The target was the YtzH-like protein from an unclassified Bacillus.

Target sequence: MNKHKKESTTYWWIPFCFKIRDSWKGCMKMPLNQQNQMNLLKDILNNHQTDCCGSVSECEQLERLVKSLMINSEVDHNVKNLLQEIYDYSQTGAQTGNLDDHIMSNQQKLSEWVSDIDQYS

Starting minibinder sequence: DEEDEKREQRRIWLLRFYIKTRKLMREFKKLMKKIKKGGDDDEVKEGKAMIKEFKALAEFLRYALQD

This is the structural model for those sequences.
Amino acid sequence: MNKHKKESTTYWWIPFCFKIRDSWKGCMKMPLNQQNQMNLLKDILNNHQTDCCGSVSECEQLERLVKSLMINSEVDHNVKNLLQEIYDYSQTGAQTGNLDDHIMSNQQKLSEWVSDIDQYS
Amino acid sequence: DEEDEKREQRRIWLLRFYIKTRKLMREFKKLMKKIKKGGDDDEVKEGKAMIKEFKALAEFLRYALQD
Repeated sequence: MNKHKKESTTYWWIPFCFKIRDSWKGCMKMPLNQQNQMNLLKDILNNHQTDCCGSVSECEQLERLVKSLMINSEVDHNVKNLLQEIYDYSQTGAQTGNLDDHIMSNQQKLSEWVSDIDQYS
Repeated sequence: DEEDEKREQRRIWLLRFYIKTRKLMREFKKLMKKIKKGGDDDEVKEGKAMIKEFKALAEFLRYALQD
């Protein structure tokens, strides 16, 4: 009788696999514009803040996002001041031998950058 | 030119997917903690196997972004 429970057991992780598939489909529809680039920048910062870790590749991609946004005339000048600080953070992160320590030491700034960008948006 | 824009578009799509994959993995690990408390050994084993698959996906995406 107890074996019937295992045979009827639902694969509890399957809905999560659908979230990943659907996330990829949504990502492929995202156009290149200032707002989407800014949202992606904020997502990277939020992940660093929440996870307290990241990768050198994320820092390199963050640096590229900042460069693109800095030359965009639609970006507010107050946001560009924040972007300069984020650029320095990403450049240091890409070159450091201990990225986790870099992310941990910038926890308050990570939170403040995302909040400040939202206020100027 | 058009080829540079297509490459940048694909890079941004891959980057977004990689970042979302990390967020979803964090959520999955939270579910694993709850399952370890109340789930049976087979459910825990399945969850650990899925974490391995998601780590492999994240590693592939990280590698693809380095180009």

All structures and binding outcomes described here were predicted by computation, and none was measured.

## Trial 1

The binder mutations p.Tyr18His and p.Phe28Met together ranked worse than the starting design, which remained the template (the best design so far). In the first helix, Tyr18 had hydrogen-bonded to target Ser55 and Glu58, while Phe28 lay against target Trp12, Trp13 and Phe16. Methionine may have suited that aromatic cluster less well, but the variant could not be placed reliably, and neither mutation could be singled out.

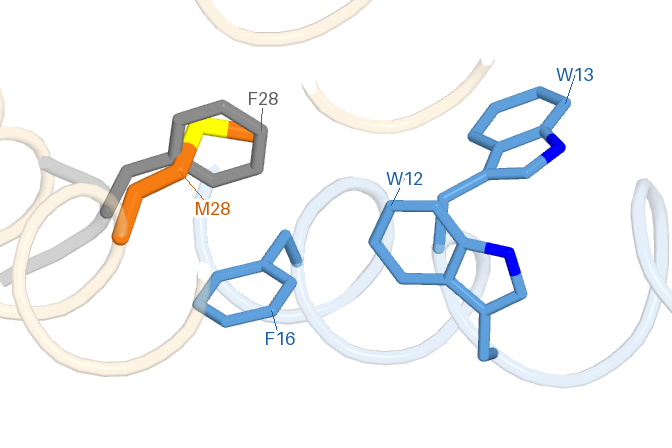
The p.Phe28Met site beside target Trp12, Trp13 and Phe16, with the old side chain in gray, the new one in orange and target residues in blue. Throughout, dashed lines are the polar contacts of just the one model drawn; only those that persist from model to model count as bonds in the text.

## Trial 2

Combining p.Gln9Met with p.Glu46Ala was expected to reduce affinity, and the pair was dropped. Binder Gln9 had formed a hydrogen bond with the backbone of target Met30, and Glu46, in the second helix, with target Trp13. Neither replacement side chain can readily make such bonds, a plausible cost, although no dependable model of the complex emerged.

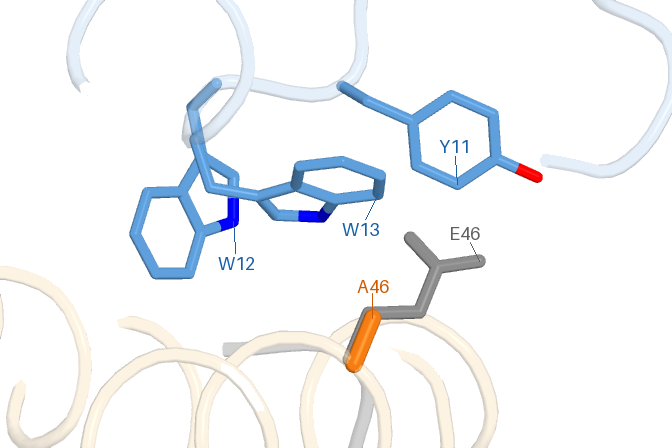
The p.Glu46Ala site with target Tyr11, Trp12 and Trp13.

## Trial 3

With p.Glu43Asn, predicted binding was essentially unchanged, so the template was kept. Asparagine rested against target Trp12 as glutamate had, suggesting that this contact did not require a negative charge. Added contacts from binder Phe17 to target Ser23 and from binder Leu31 to target Trp12 brought no evident benefit.

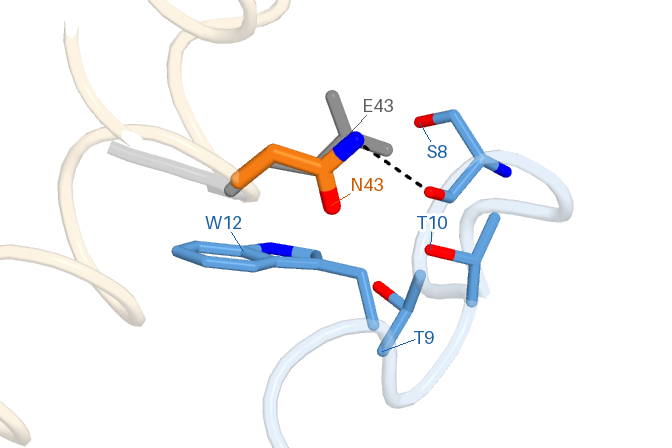
The p.Glu43Asn site with target Thr9, Thr10 and Trp12.

## Trial 4

The pair p.Leu57Asp and p.Arg62Tyr was predicted to destabilize the complex and was set aside. In the binder's second helix, Leu57 had no persistent target contact, and Arg62 only grazed target Ser55 and Ser57. Exchanging a helix-favoring leucine for aspartate could have disturbed the binder's own fold, but the variant's position on the target was too uncertain to establish a cause.

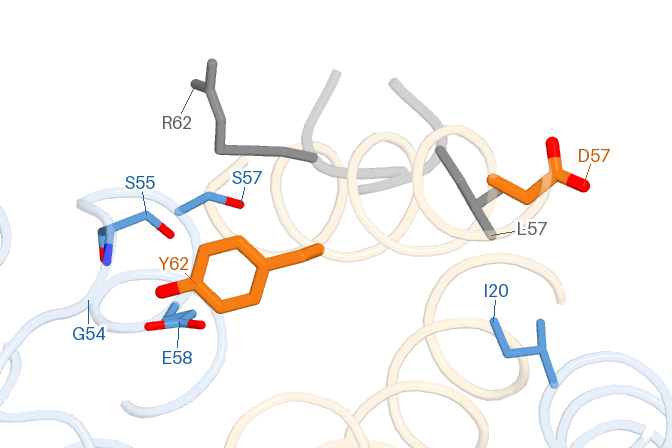
The p.Arg62Tyr and p.Leu57Asp variant laid onto the earlier design's pose, with target Ile20, Ser55, Ser57 and Glu58.

## Trial 5

The single mutation p.Arg62Glu was expected to enhance affinity greatly, and this variant became the template. Where arginine had made only glancing contact, glutamate hydrogen-bonded to target Ser55 and packed against Ser57. A shorter side chain able to accept a hydrogen bond apparently suited these serines, despite the nearby negative charge of target Glu58.

Elsewhere, binder Gln9 gained a hydrogen bond to the backbone of target Leu32, and binder Trp13 and Ile19 settled against target Met30 and Leu40, respectively. Hydrogen bonds from binder Ile19 to target Asn47 and from binder Arg22 to target Cys53 disappeared, so the gain may have involved a wider adjustment.

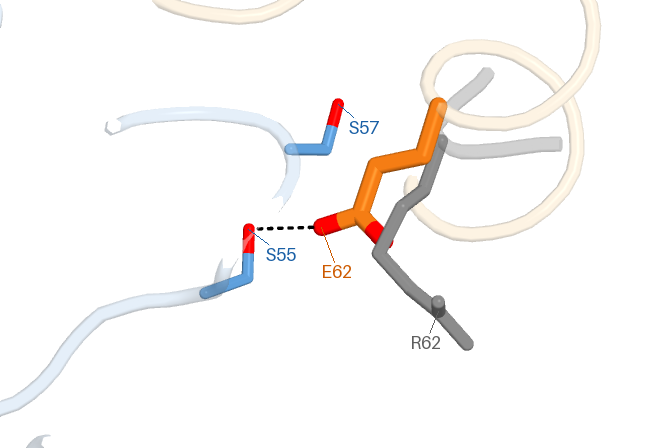
The p.Arg62Glu site with target Ser55 and Ser57.

## Trial 6

On its own, p.Trp13Phe ranked worse and was not retained. Binder Trp13 had packed against target Cys27, Met28 and Met30 and hydrogen-bonded to the backbone at Cys27 and Met30. Phenylalanine lay against target Trp24, Cys27 and Met28, but lacks the indole NH and made neither bond. Binder Gln9 also lost its hydrogen bonds to the target backbone. An aromatic ring alone thus seemed insufficient here.

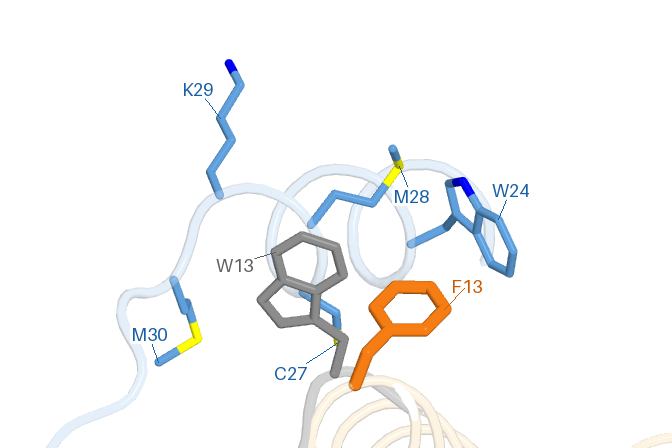
The p.Trp13Phe site with target Trp24, Cys27, Met28 and Met30.

## Trial 7

When p.Trp13Phe was combined with p.Ala56Lys, predicted binding was sharply reduced, and the template stood. Phenylalanine again lacked the bonds to the target backbone, and binder Leu14 came away from target Trp24. The larger drop than with p.Trp13Phe alone suggested an added cost from Lys56. Contacts did not directly explain this, since neither residue at binder position 56 consistently touched the target.

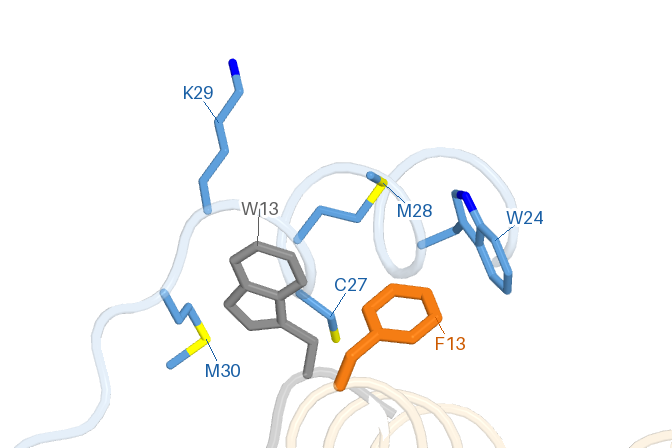
The p.Trp13Phe site in the double mutant, with target Trp24, Cys27, Met28 and Met30.

## Trial 8

The variant carrying p.Glu53Gly and p.Ala56Lys was expected to be a weaker binder and was discarded. Neither second-helix position engaged the target steadily, before or after. Binder Tyr18 gained a hydrogen bond to target Ser55, but Glu62 lost its own, and the salt bridge from binder Lys23 to target Asp43 vanished. The effect was presumably indirect and could not be assigned to either mutation.

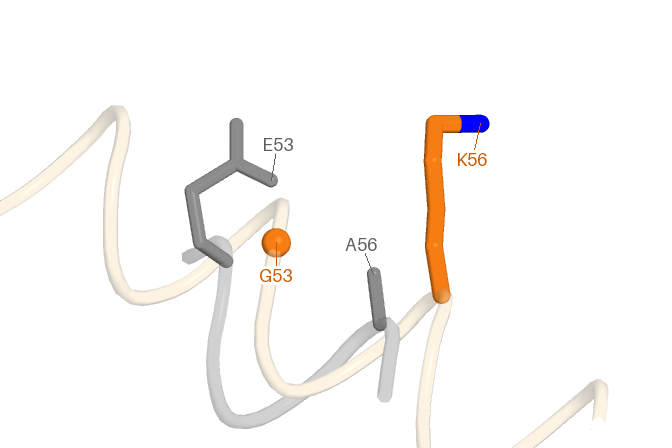
The p.Glu53Gly and p.Ala56Lys sites, with no target residue near enough to be drawn.

## Trial 9

Together, p.Arg22Lys and p.Leu24Met ranked about level with the template, which stayed in place. In the first helix, lysine preserved arginine's salt bridge to target Glu58 but not the one to Asp51. Methionine covered target Lys19 and Ile20 as leucine had. Both conservative exchanges appeared tolerable, implying that the link from binder position 22 to target Asp51 was dispensable.

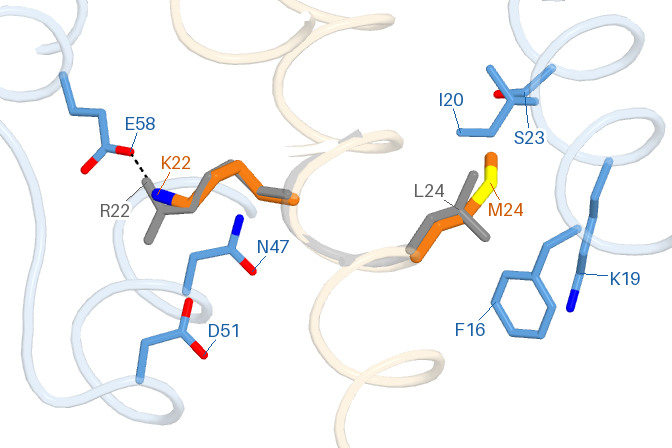
The p.Leu24Met and p.Arg22Lys sites with target Lys19, Ile20, Asp51 and Glu58.

## Trial 10

The charge reversal p.Glu43Arg left predicted binding about the same and was not adopted. Arginine kept the packing and backbone hydrogen bond with target Trp12, though not the contact with Thr10, while binder Glu46 lost hold of target Trp13. Since glutamate, asparagine and arginine fared alike, charge seemed to matter little at binder position 43.

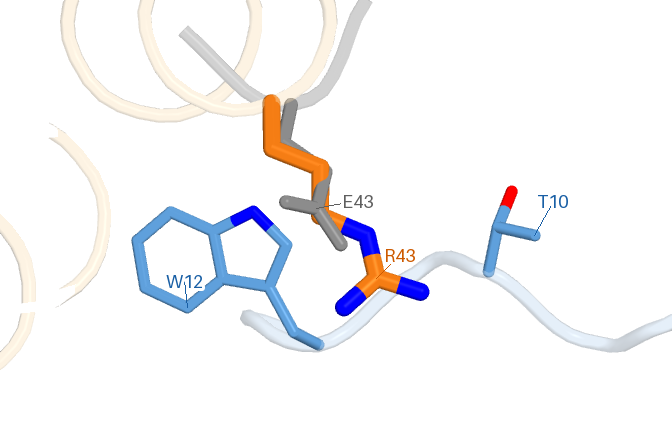
The p.Glu43Arg site with target Thr10 and Trp12.

## Trial 11

Introducing p.Trp13Phe with p.Glu46Ala was predicted to destabilize the complex severely, and both were rejected. Phenylalanine again forfeited the bonds to target Cys27 and Met30. Binder Glu46 had hydrogen-bonded to target Thr10 and Trp13, whereas alanine scarcely reached that tryptophan. The decline exceeded that of p.Trp13Phe alone, suggesting that Glu46 contributed, at least in this background.

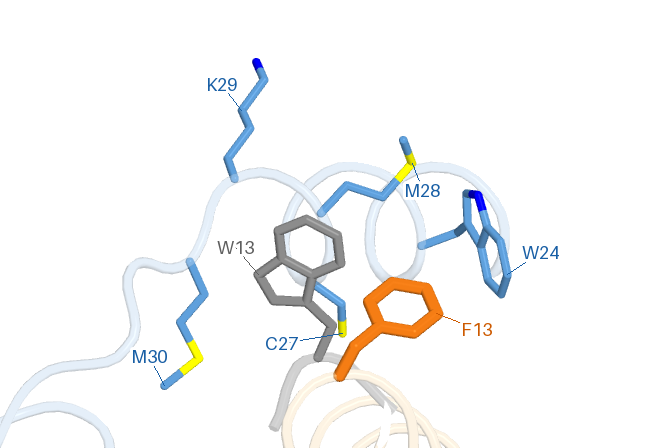
The p.Trp13Phe site in this variant, with target Trp24, Cys27, Met28 and Met30.

## Trial 12

The combination of p.Glu46Phe and p.Glu62Gln ranked far worse, leaving the template as it was. Phe46 packed against target Trp12 and Trp13 but gave up glutamate's hydrogen bonds. Gln62 retained the contacts with target Ser55 and Ser57 and removed the like-charge pairing with Glu58. Farther off, binder Leu14 and Phe17 lost contact with target Trp24 and Ile20, respectively. The local changes pointed more toward position 46, but neither mutation was tested alone.

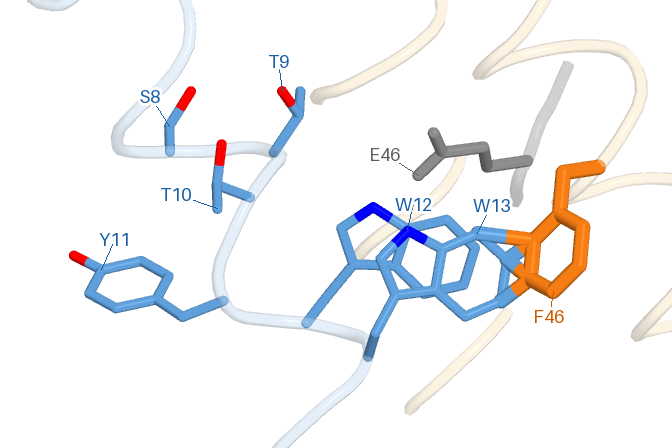
The p.Glu46Phe site with target Thr10, Trp12 and Trp13.

## Trial 13

With p.Tyr18Leu and p.Arg22Lys, predicted binding was improved, and both were carried into a new template. Binder Tyr18 had packed and hydrogen-bonded against target Glu58, which leucine merely brushed. Lys22 lay along Glu58 and kept that salt bridge, while losing the one to target Asp51. The backbone hydrogen bond between binder Ile19 and target Asn47 returned.

Because p.Arg22Lys had belonged to a neutral pair in trial 9, Leu18 may have been the more influential change, perhaps by leaving room around target Glu58. The contacts alone did not account for the gain.

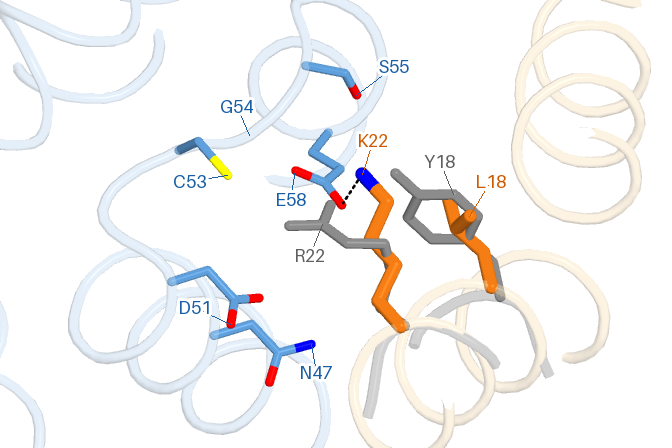
The p.Arg22Lys and p.Tyr18Leu sites with target Asn47, Asp51, Ser55 and Glu58.

## Trial 14

The mutation p.Arg26Val was expected to reduce affinity and was not kept. From the first helix, Arg26 had hydrogen-bonded to target Asn47, packed against Thr50 and Asp51, and formed a salt bridge with Asp51. Short, uncharged valine made only marginal contact with Asp51. This polar patch apparently called for both reach and positive charge.

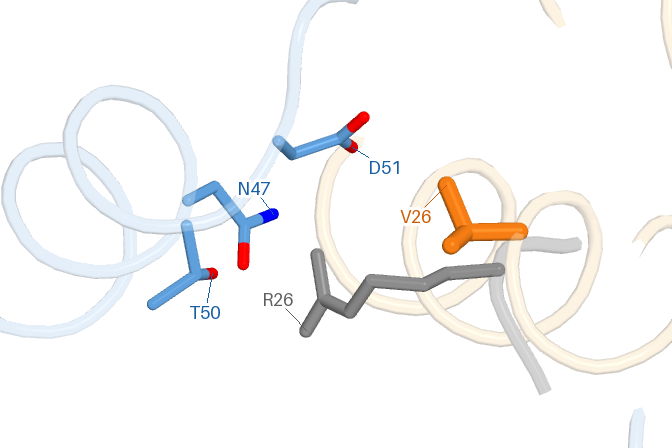
The p.Arg26Val site with target Asn47, Thr50 and Asp51.

## Trial 15

A design with p.Arg26Leu and p.Ile35Thr was expected to be a much weaker binder, so the template was retained. Leu26 reached target Asp51 but, like valine, supplied neither the salt bridge nor the hydrogen bond. The smaller, more polar Thr35 largely lost isoleucine's contact with target Trp12, and binder Glu43 also left that ring. Losses at both patches probably contributed, in unknown proportions.

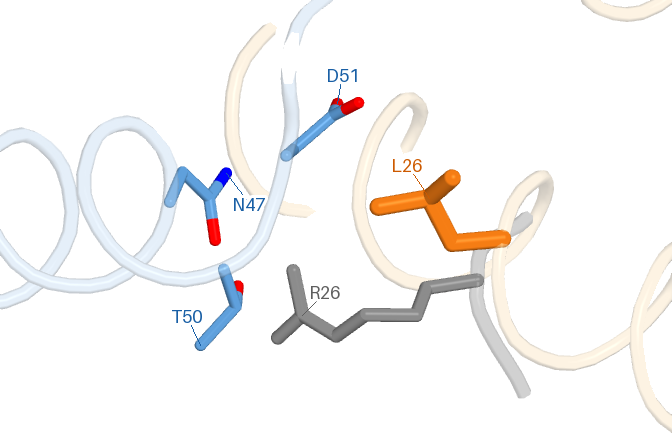
The p.Arg26Leu site with target Asn47, Thr50 and Asp51.

## Trial 16

Pairing p.Glu8Ser with p.Gly47Val greatly reduced predicted binding, and neither was carried forward. Binder Glu8 had rested on target Leu32 and formed a salt bridge with Arg64; serine lost the bridge and most of the packing. In the second helix, valine lost glycine's faint contact with target Trp12, and its bulk may have disturbed the binder's own packing. The two effects could not be separated.

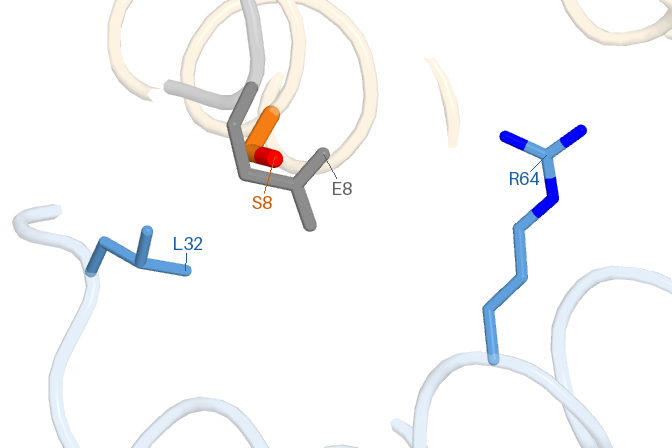
The p.Glu8Ser site with target Leu32 and Arg64.

## Trial 17

The double mutant p.Phe28Tyr and p.Leu65Glu ranked far worse and was abandoned. Binder Phe28 had nestled among target Trp12, Trp13 and Phe16, and Leu65 had lain against target Gln61. Adding a hydroxyl or a charge at these contacts could carry a desolvation cost, but no trustworthy bound arrangement was obtained to support that explanation.

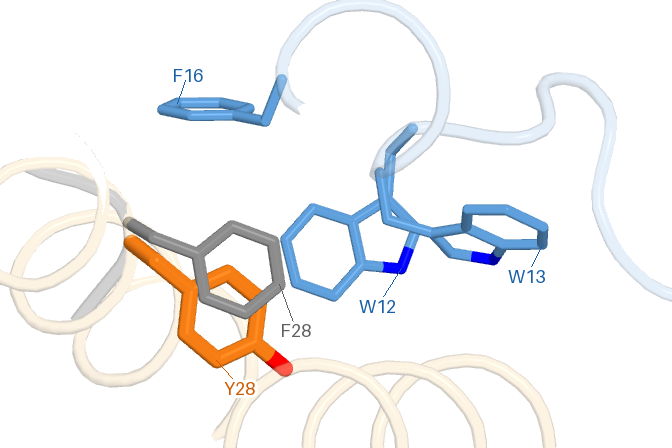
The p.Phe28Tyr site, with the variant laid onto the earlier design's pose, beside target Trp12, Trp13 and Phe16.

## Trial 18

The mutations p.Arg16Gln and p.Glu53Gly were together predicted to stabilize the complex, and the variant became the template. Gln16 packed against target Cys27, Met30 and Leu40 just as arginine had, and a neutral side chain may have suited this nonpolar surface better. Binder position 53 still made no lasting target contact, while nearby Met50 shifted from target Trp13 to Phe16. As p.Glu53Gly had also appeared in an unfavorable pair in trial 8, its own contribution remained unclear.

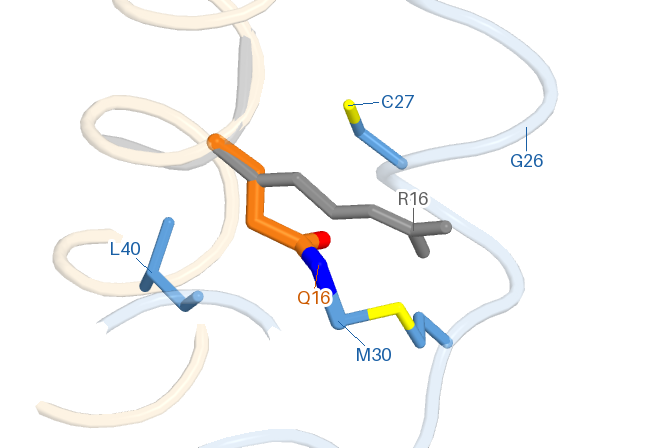
The p.Arg16Gln site with target Cys27, Met30 and Leu40.

## Trial 19

The mutation p.Ile19Trp was expected to reduce affinity sharply and was rejected. Binder Ile19 had fitted against target Asp43, Ile44 and Glu58, with a backbone hydrogen bond to Asn47. Tryptophan lost that bond and the Asp43 contact, although it added packing on target Leu40 and Asn47 and a hydrogen bond to Gln61. Binder Glu8, Arg11 and Ile12 lost contacts with target Leu32, Gln61 and Leu40, respectively, suggesting that the bulky ring displaced the start of the helix.

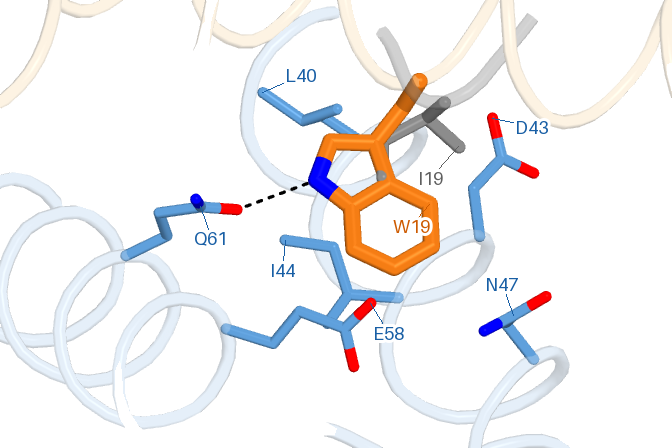
The p.Ile19Trp site with target Leu40, Asp43, Ile44, Asn47, Glu58 and Gln61.

## Final design and target preferences

The best design came from trial 18 and carried p.Arg16Gln, p.Tyr18Leu, p.Arg22Lys, p.Glu53Gly and p.Arg62Glu. It ranked far better than the starting design, and its interface was predicted with confidence.

Final sequence: DEEDEKREQRRIWLLQFLIKTKKLMREFKKLMKKIKKGGDDDEVKEGKAMIKGFKALAEFLEYALQD

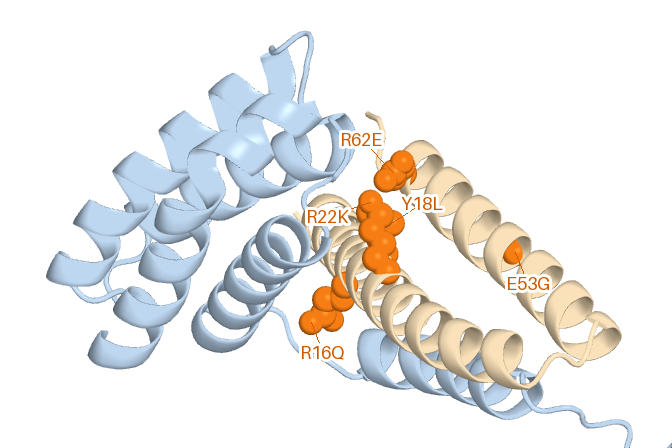
The final complex, with the target in pale blue, the binder in pale orange and side chains that differ from the start as orange spheres.

Single mutations gave the clearest guidance. The predictions favored tryptophan at binder position 13, to pack and hydrogen-bond around target Cys27 to Met30; compact isoleucine at 19, against target Asp43 and Ile44; arginine at 26, facing target Asn47 and Asp51; and glutamate at 62, beside target Ser55 and Ser57.

Paired mutations more tentatively supported an acidic residue at binder position 8 for target Arg64, neutral glutamine at 16 against target Cys27, Met30 and Leu40, and leucine at 18 with lysine at 22 near target Glu58. The target's aromatic cluster of Trp12, Trp13 and Phe16 appeared best served by nonpolar binder Phe28 and Ile35, with Glu46 as a hydrogen-bond partner. Binder position 43 tolerated either charge.

The predictions argued against excess bulk at binder position 19, nonpolar replacements for the hydrogen-bonding side chains at 26 and 46, loss of the indole at 13 and, less certainly, lysine at 56.